# Fitting a minibinder to a TlpA family disulfide reductase

This site poses a mixed chemical problem: a tryptophan and several prolines offer nonpolar surfaces to cover, while nearby asparagines and loop backbone need hydrogen-bond partners. The target is a TlpA family protein disulfide reductase from Chloroflexota, and the binder has 64 residues and two helices.

Target sequence: MKRIGVLVLLLLTLAACGGQSNSSLPAGAKRVGLDEFPTTIGRGFPQAVLEEAGPPQLLKLGQTPPNFTLLLPDGRHASLADFKGRPVLINFWATWCPPCRAEMPELLQAARDYPDLVLLAVNANESADVVSQFAEQFRMNVPVVIDQEGAISNRYNVNGLPTSIFIHPDGTIIDVRPGAINRAVIDAVLGR

Starting binder: KITLEEVREFYRNFKRQFAKAKRAYEARKDDGNETDRISYENALRDKEEHERFLRELEEEARRQ

Folding the sequences together gives this model.
Amino acid sequence: MKRIGVLVLLLLTLAACGGQSNSSLPAGAKRVGLDEFPTTIGRGFPQAVLEEAGPPQLLKLGQTPPNFTLLLPDGRHASLADFKGRPVLINFWATWCPPCRAEMPELLQAARDYPDLVLLAVNANESADVVSQFAEQFRMNVPVVIDQEGAISNRYNVNGLPTSIFIHPDGTIIDVRPGAINRAVIDAVLGR
Amino acid sequence: KITLEEVREFYRNFKRQFAKAKRAYEARKDDGNETDRISYENALRDKEEHERFLRELEEEARRQ
Repeated sequence: MKRIGVLVLLLLTLAACGGQSNSSLPAGAKRVGLDEFPTTIGRGFPQAVLEEAGPPQLLKLGQTPPNFTLLLPDGRHASLADFKGRPVLINFWATWCPPCRAEMPELLQAARDYPDLVLLAVNANESADVVSQFAEQFRMNVPVVIDQEGAISNRYNVNGLPTSIFIHPDGTIIDVRPGAINRAVIDAVLGR
Repeated sequence: KITLEEVREFYRNFKRQFAKAKRAYEARKDDGNETDRISYENALRDKEEHERFLRELEEEARRQ
């Protein structure tokens, strides 16, 4: 007497979604300057793409920070390292963060007053759509960078908002400022 | 216009970020990491203002 039980083994292998650990630019990507990035609302906010995966790095004065790429949906891109020759202010922020909102007008004014200053307003863990609605409401006219997965903020060991990182024209870190800053701090750090 | 669903997402994000600041501080307090200490101290100082802001947004969303 043979009884063959048909074992239907439905192996639902959940493919582990491994995060991309390396920079991956689409075919036809074109390197451009910062002036070709949208500074206004809702369209083509660059995505931050981490160049090299790694553990959170404690940022120290005089170190070169981890590099990342600003990538537009149409393939135009630039990296943080491409801005050597100019001071860079990286500001990590979120729409729900009142001290981030309170400081933003002074960051925007400093960027207007100092044409050589590169201001990168890196939004932590929010979508372009959320940021776009906020930027319209508050009339933000700043290079907003989307770090939706938190890859850049985690690599930079940013665990509080806002956090500002000042980069010398030689590409090395001048200062790391957790908490809101004002114009006096910006001027003092940049020697202006 | 801000919706109640958006305000609830902001509450979740605020709580997640606060917990992140606390965990980072506690994990590294013996290393002398100044940035994580200041970030958590700022999060503690600002907690009531953040919660008040979120309540105000919720109130605005209810009026719509």

All structures and binding effects described here are predicted, not measured. Each variant edits the template, meaning the best binder so far.

## 1. F10→K/N13→L/H50→Y

Q: What happens when F10→K/N13→L/H50→Y alters both helices?

A: The variant is a much poorer predicted binder. In the template, F10 and N13 rest against target W96, and H50 against target P98. The variant cannot be placed reliably, and no single edit can be blamed.

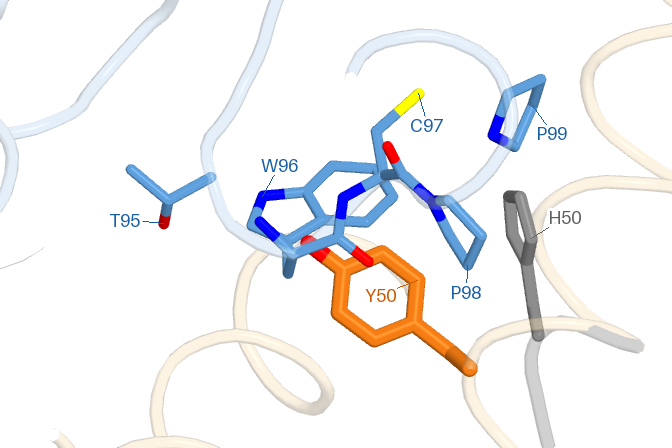
H50→Y is overlaid on the template pose near target W96, P98 and P99, with the old side chain gray, the new one orange and target residues blue. In every panel, a dashed line is a polar contact in that particular model; the text follows the consensus of the predictions, so the two can differ.

## 2. N13→M/K20→S/D46→W

Q: How does N13→M/K20→S/D46→W fare?

A: It is predicted to be very harmful, leaving no dependable pose. Template K20 hydrogen-bonds to target N154 and the V158 backbone, which serine may not reach. Losing the binder's N13 amide or adding bulk beside target P99 could also matter.

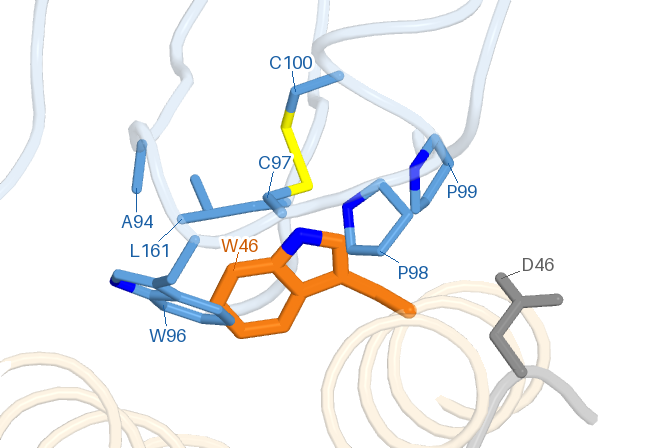
D46→W is overlaid on the template pose near target C97, P98 and P99.

## 3. E6→Y

Q: What does E6→Y do in helix 1?

A: The modelled interaction gets much weaker. Binder E6 has no lasting target contact and the variant has no reliable pose, so contacts do not explain the loss.

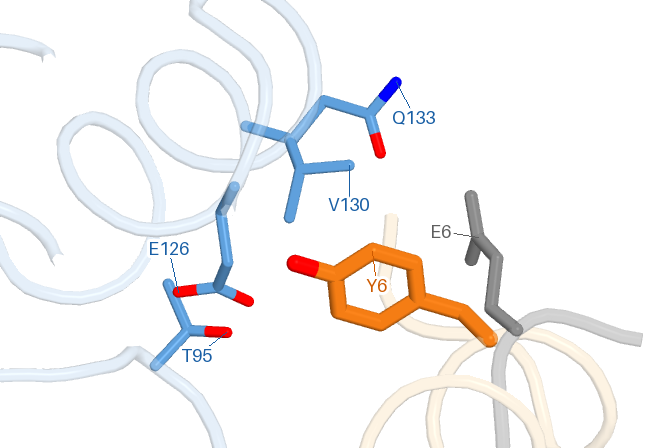
E6→Y is overlaid on the template pose near target E126, V130 and Q133.

## 4. Q17→H/N42→V/D46→H

Q: What follows from Q17→H/N42→V/D46→H?

A: Predicted binding is much weaker, and the pose is uncertain. Template Q17 touches target W96 and L161 and hydrogen-bonds to the N159 backbone, whereas binder N42 and D46 only graze the target. The three effects cannot be separated.

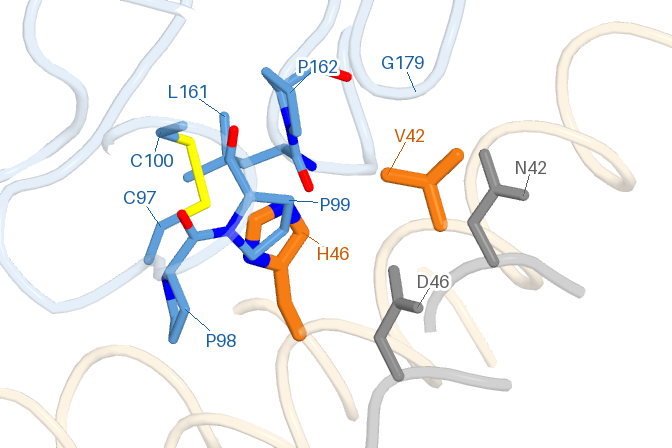
N42→V/D46→H is overlaid on the template pose near target P99, L161 and G179.

## 5. E6→I/F10→L/R28→V

Q: How does helix 1 respond to E6→I/F10→L/R28→V?

A: This is a much better predicted binder and becomes the template. The pose shifts: I6 meets target Q133, L10 stays against target W96, and V28 gives up arginine's hydrogen bond to target N157. Unedited binder I2 now reaches target F134 and Q137, so a more extended interface may explain the gain.

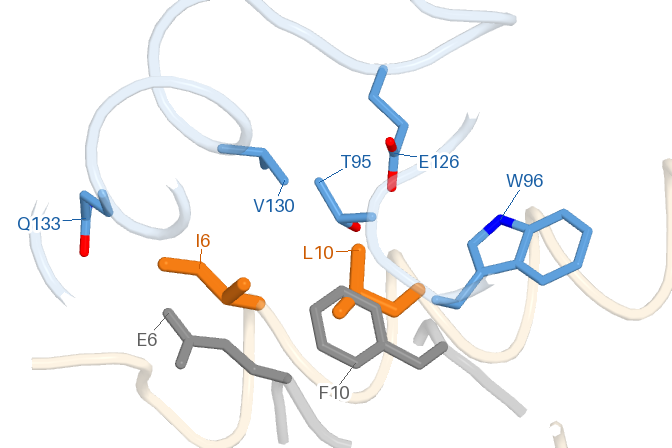
E6→I/F10→L is shown with target W96, V130 and Q133.

## 6. Q17→W

Q: What does Q17→W do midway along helix 1?

A: The modelled interaction gets stronger, and the edit is kept. Like glutamine, W17 touches target W96 and L161 and hydrogen-bonds to target N125, but it also covers target A124, S153, V158, N159 and G160. Binder R16 gains contact with target N125. The indole probably helps by adding packing while retaining a hydrogen-bond donor.

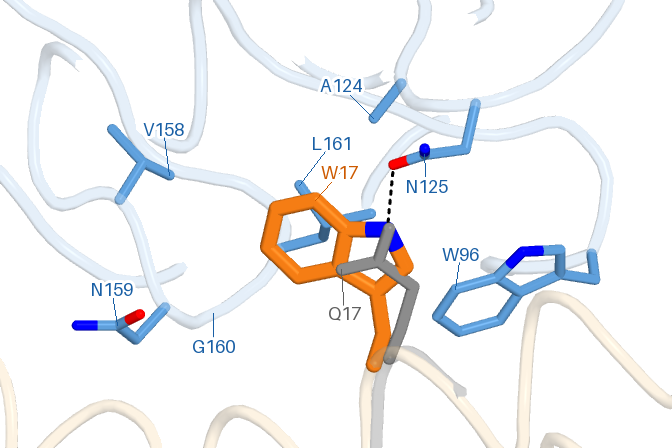
Q17→W is shown among target W96, A124, N125, N159 and L161.

## 7. N33→R/T35→S/E49→D

Q: What about N33→R/T35→S/E49→D, in the loop and helix 2?

A: The combination is predicted to be harmful. R33 only skims target L58 and N157, and S35 preserves contact with target P178. D49 scarcely reaches target P98, where the longer glutamate rests, which may account for the loss.

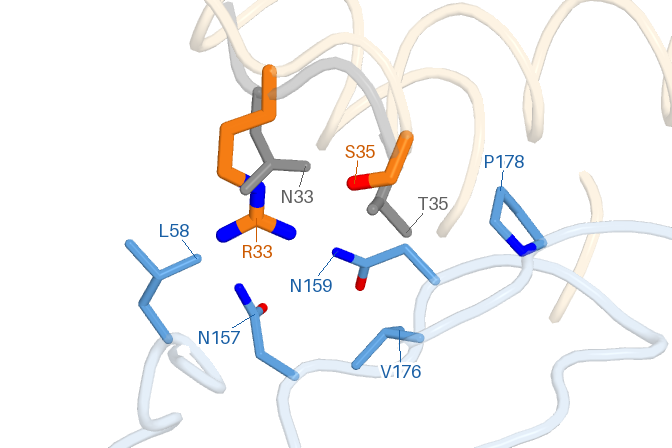
N33→R/T35→S is shown with target L58, N157 and P178.

## 8. I2→E/N13→V/D36→N

Q: How does I2→E/N13→V/D36→N compare with the template?

A: It is a much poorer predicted binder. Charged E2 loses isoleucine's contacts with target F134, Q137 and F138, and V13 cannot supply asparagine's hydrogen bond to the target A124 backbone. N36 still bonds to target N159, making the other two edits likelier causes.

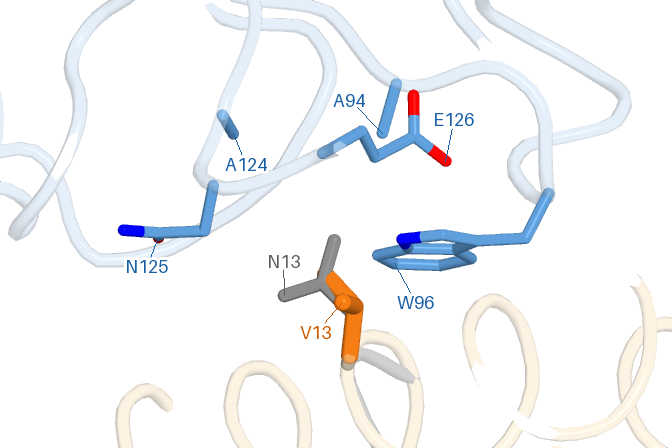
N13→V is shown with target W96, A124, N125 and E126.

## 9. K1→M/F14→Y/W17→H

Q: What is the effect of K1→M/F14→Y/W17→H?

A: It is predicted to be harmless but no real gain, so the template stays. M1 and Y14 keep their predecessors' contacts. H17 covers less than tryptophan but still bonds to target N125, while binder H50 gains target C97 and P99, perhaps compensating.

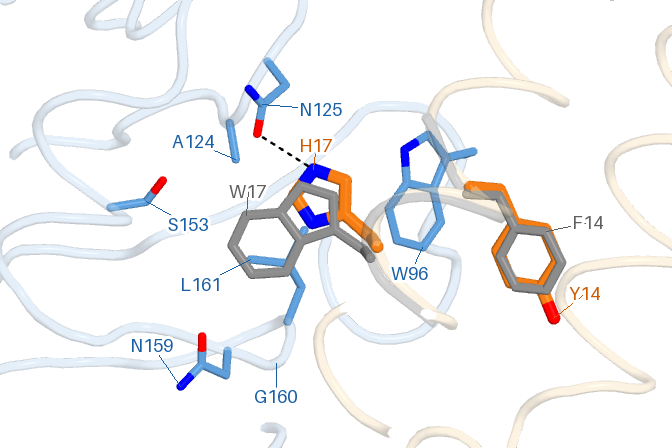
F14→Y/W17→H is shown with target W96, N125 and L161.

## 10. L10→K/F14→Y/V28→R

Q: What does L10→K/F14→Y/V28→R do along helix 1?

A: It is predicted to be helpful, and all three edits carry forward. Where L10 only brushes the target, K10 lies against target W96, hydrogen-bonds to T95 and forms a salt bridge with E126. Y14 keeps contact with target W96, and R28 reaches target L58, although binder I2 loses target F134.

Lysine's hydrocarbon stem and charged tip seem suited to a ring beside an acid, but its contribution is not isolated. K10 also appears in the much poorer variant 1, so context probably matters.

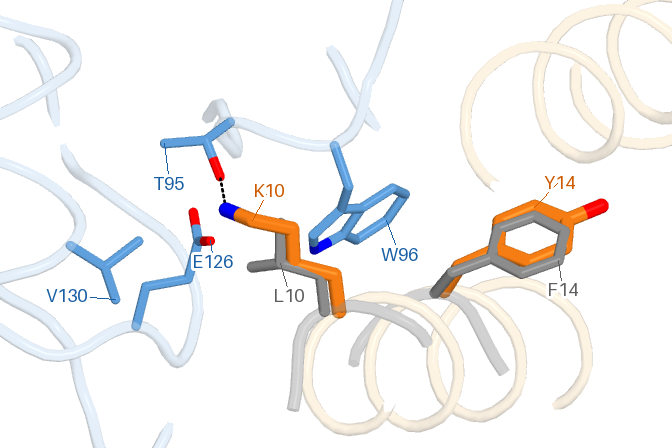
L10→K/F14→Y is shown with target T95, W96 and E126.

## 11. W17→Y/A24→Y/E49→F

Q: How do the aromatic edits W17→Y/A24→Y/E49→F fare?

A: The modelled interaction weakens sharply, with no trustworthy pose. Y17 may not reproduce tryptophan's broad packing, Y24 may crowd target N159 where alanine fits, and F49 replaces the glutamate against target P98.

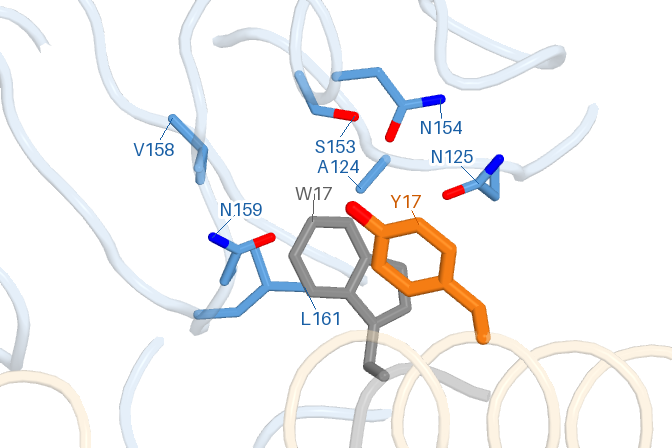
W17→Y is overlaid on the template pose near target N125, S153 and L161.

## 12. N13→S/A21→L/A24→N

Q: What comes of N13→S/A21→L/A24→N?

A: The result is a much poorer predicted binder whose placement is unclear. Serine may be too short for N13's hydrogen bond to the target N125 backbone. Both binder alanines lie near target N159, where larger groups may lack room.

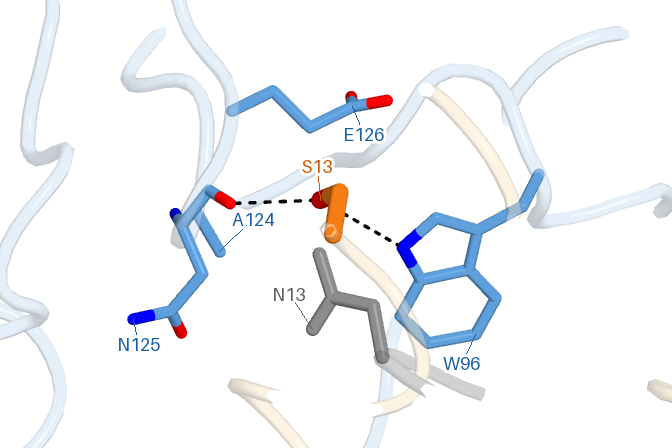
N13→S is shown with target W96, A124 and N125.

## 13. E49→L

Q: What does E49→L do in helix 2?

A: This edit is predicted to be very harmful. Leucine still touches target P98, but the pose shifts: binder K10 loses its salt bridge to target E126, and binder K20 its hydrogen bond to target N159. Glutamate may help set the binder's orientation.

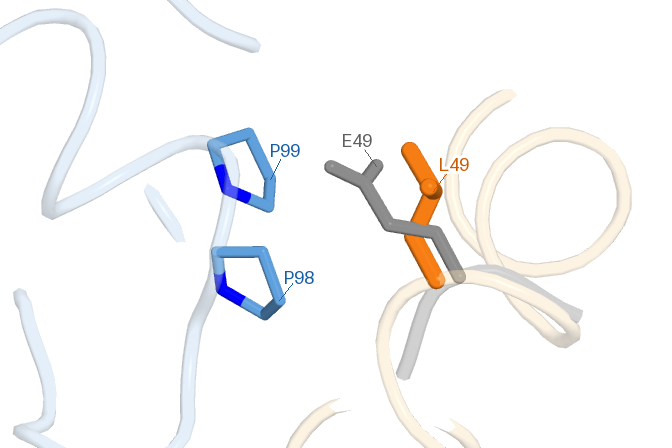
E49→L is shown beside target P98 and P99.

## 14. K10→Y/R16→S/H50→M

Q: How does K10→Y/R16→S/H50→M perform?

A: The modelled interaction gets far weaker. Y10 retains target W96 but loses lysine's polar links to target T95 and E126. M50 gives up histidine's packing against target W96, P98 and P99, while S16 loses only a glancing contact.

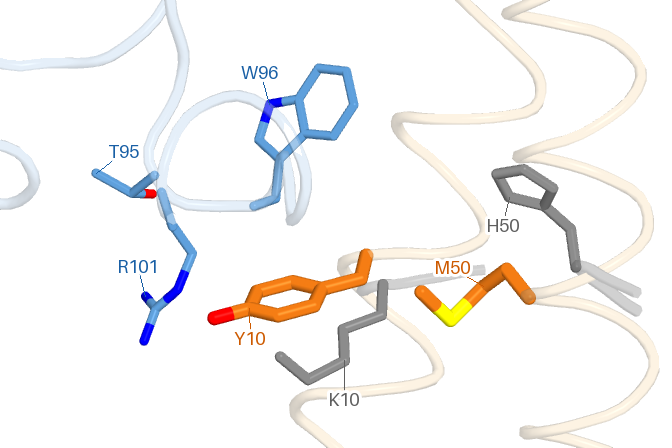
K10→Y/H50→M is shown near target T95, W96 and R101, with the template overlaid on the variant's pose.

## 15. N13→Y

Q: What happens with N13→Y alone?

A: Predicted binding is much poorer. Tyrosine keeps contact with target W96 but loses the bond to the target N125 backbone. Binder K10 and W17 also lose their polar links, despite new contacts from binder Y14 and A21. The larger ring plausibly disturbs the surrounding network.

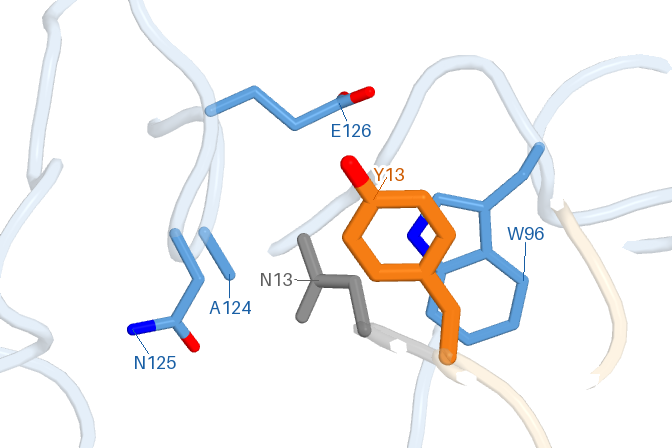
N13→Y is shown with target W96, N125 and E126.

## 16. D46→L

Q: How does helix 2 respond to D46→L?

A: The edit is predicted to be very harmful, and no reliable pose emerges. Binder D46 only grazes target P99, so its contacts leave this sensitivity unexplained.

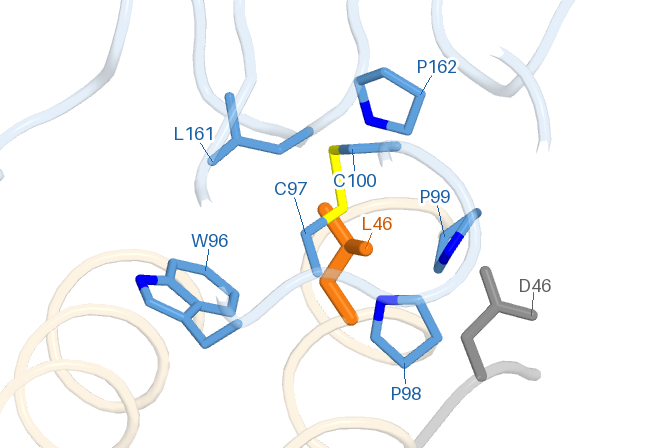
D46→L is overlaid on the template pose near target C97, P99 and L161.

## 17. R28→N

Q: What is the effect of R28→N in helix 1?

A: The variant is a poorer predicted binder. Arginine rests against target L58, whereas asparagine merely brushes target N157, suggesting that reach matters in this template.

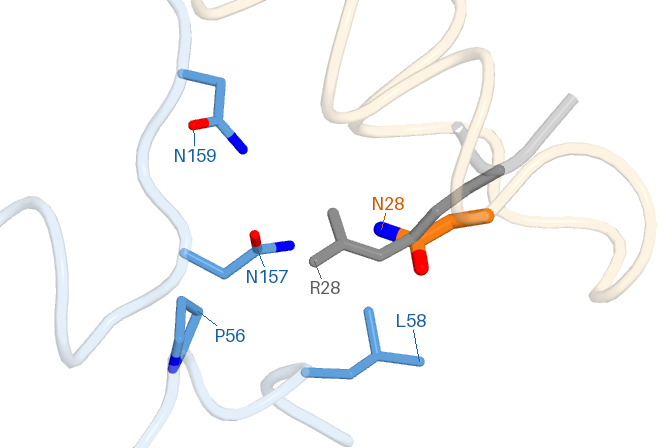
R28→N is shown with target L58, N157 and N159.

## What this target wants

Variant 10 is the best design and a much better predicted binder than the start, from which it differs by E6→I/F10→K/F14→Y/Q17→W.

Final binder: KITLEIVREKYRNYKRWFAKAKRAYEARKDDGNETDRISYENALRDKEEHERFLRELEEEARRQ

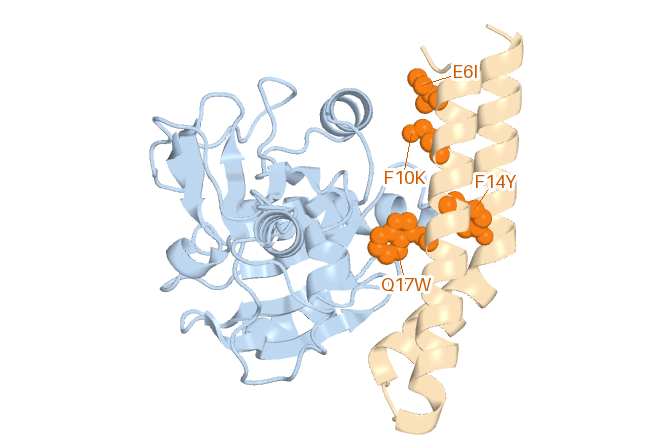
The final complex shows the target in pale blue and the binder in pale orange, with side chains that differ from the start as orange spheres.

On binder helix 1, the predictions favor side chains that both pack and make polar bonds. K10, N13, Y14 and W17 gather around target W96, with lysine pairing with target E126, and asparagine and tryptophan bonding to target N125. Only W17's benefit is isolated; I6, K10 and Y14 arrive alongside other edits. Further along, the models favor a long hydrogen-bond donor at binder K20, a small A24 and a long R28.

On binder helix 2, they favor keeping T35 and I38 against target P178, a polar D36 for target N159, and E49 with the rings of H50 and F53 around target P98.

They argue against tyrosine at binder position 13 (or at 6, in the starting design), leucine in place of acidic D46 or E49, and shortening R28 to asparagine. A residue with little target contact is not necessarily free to change.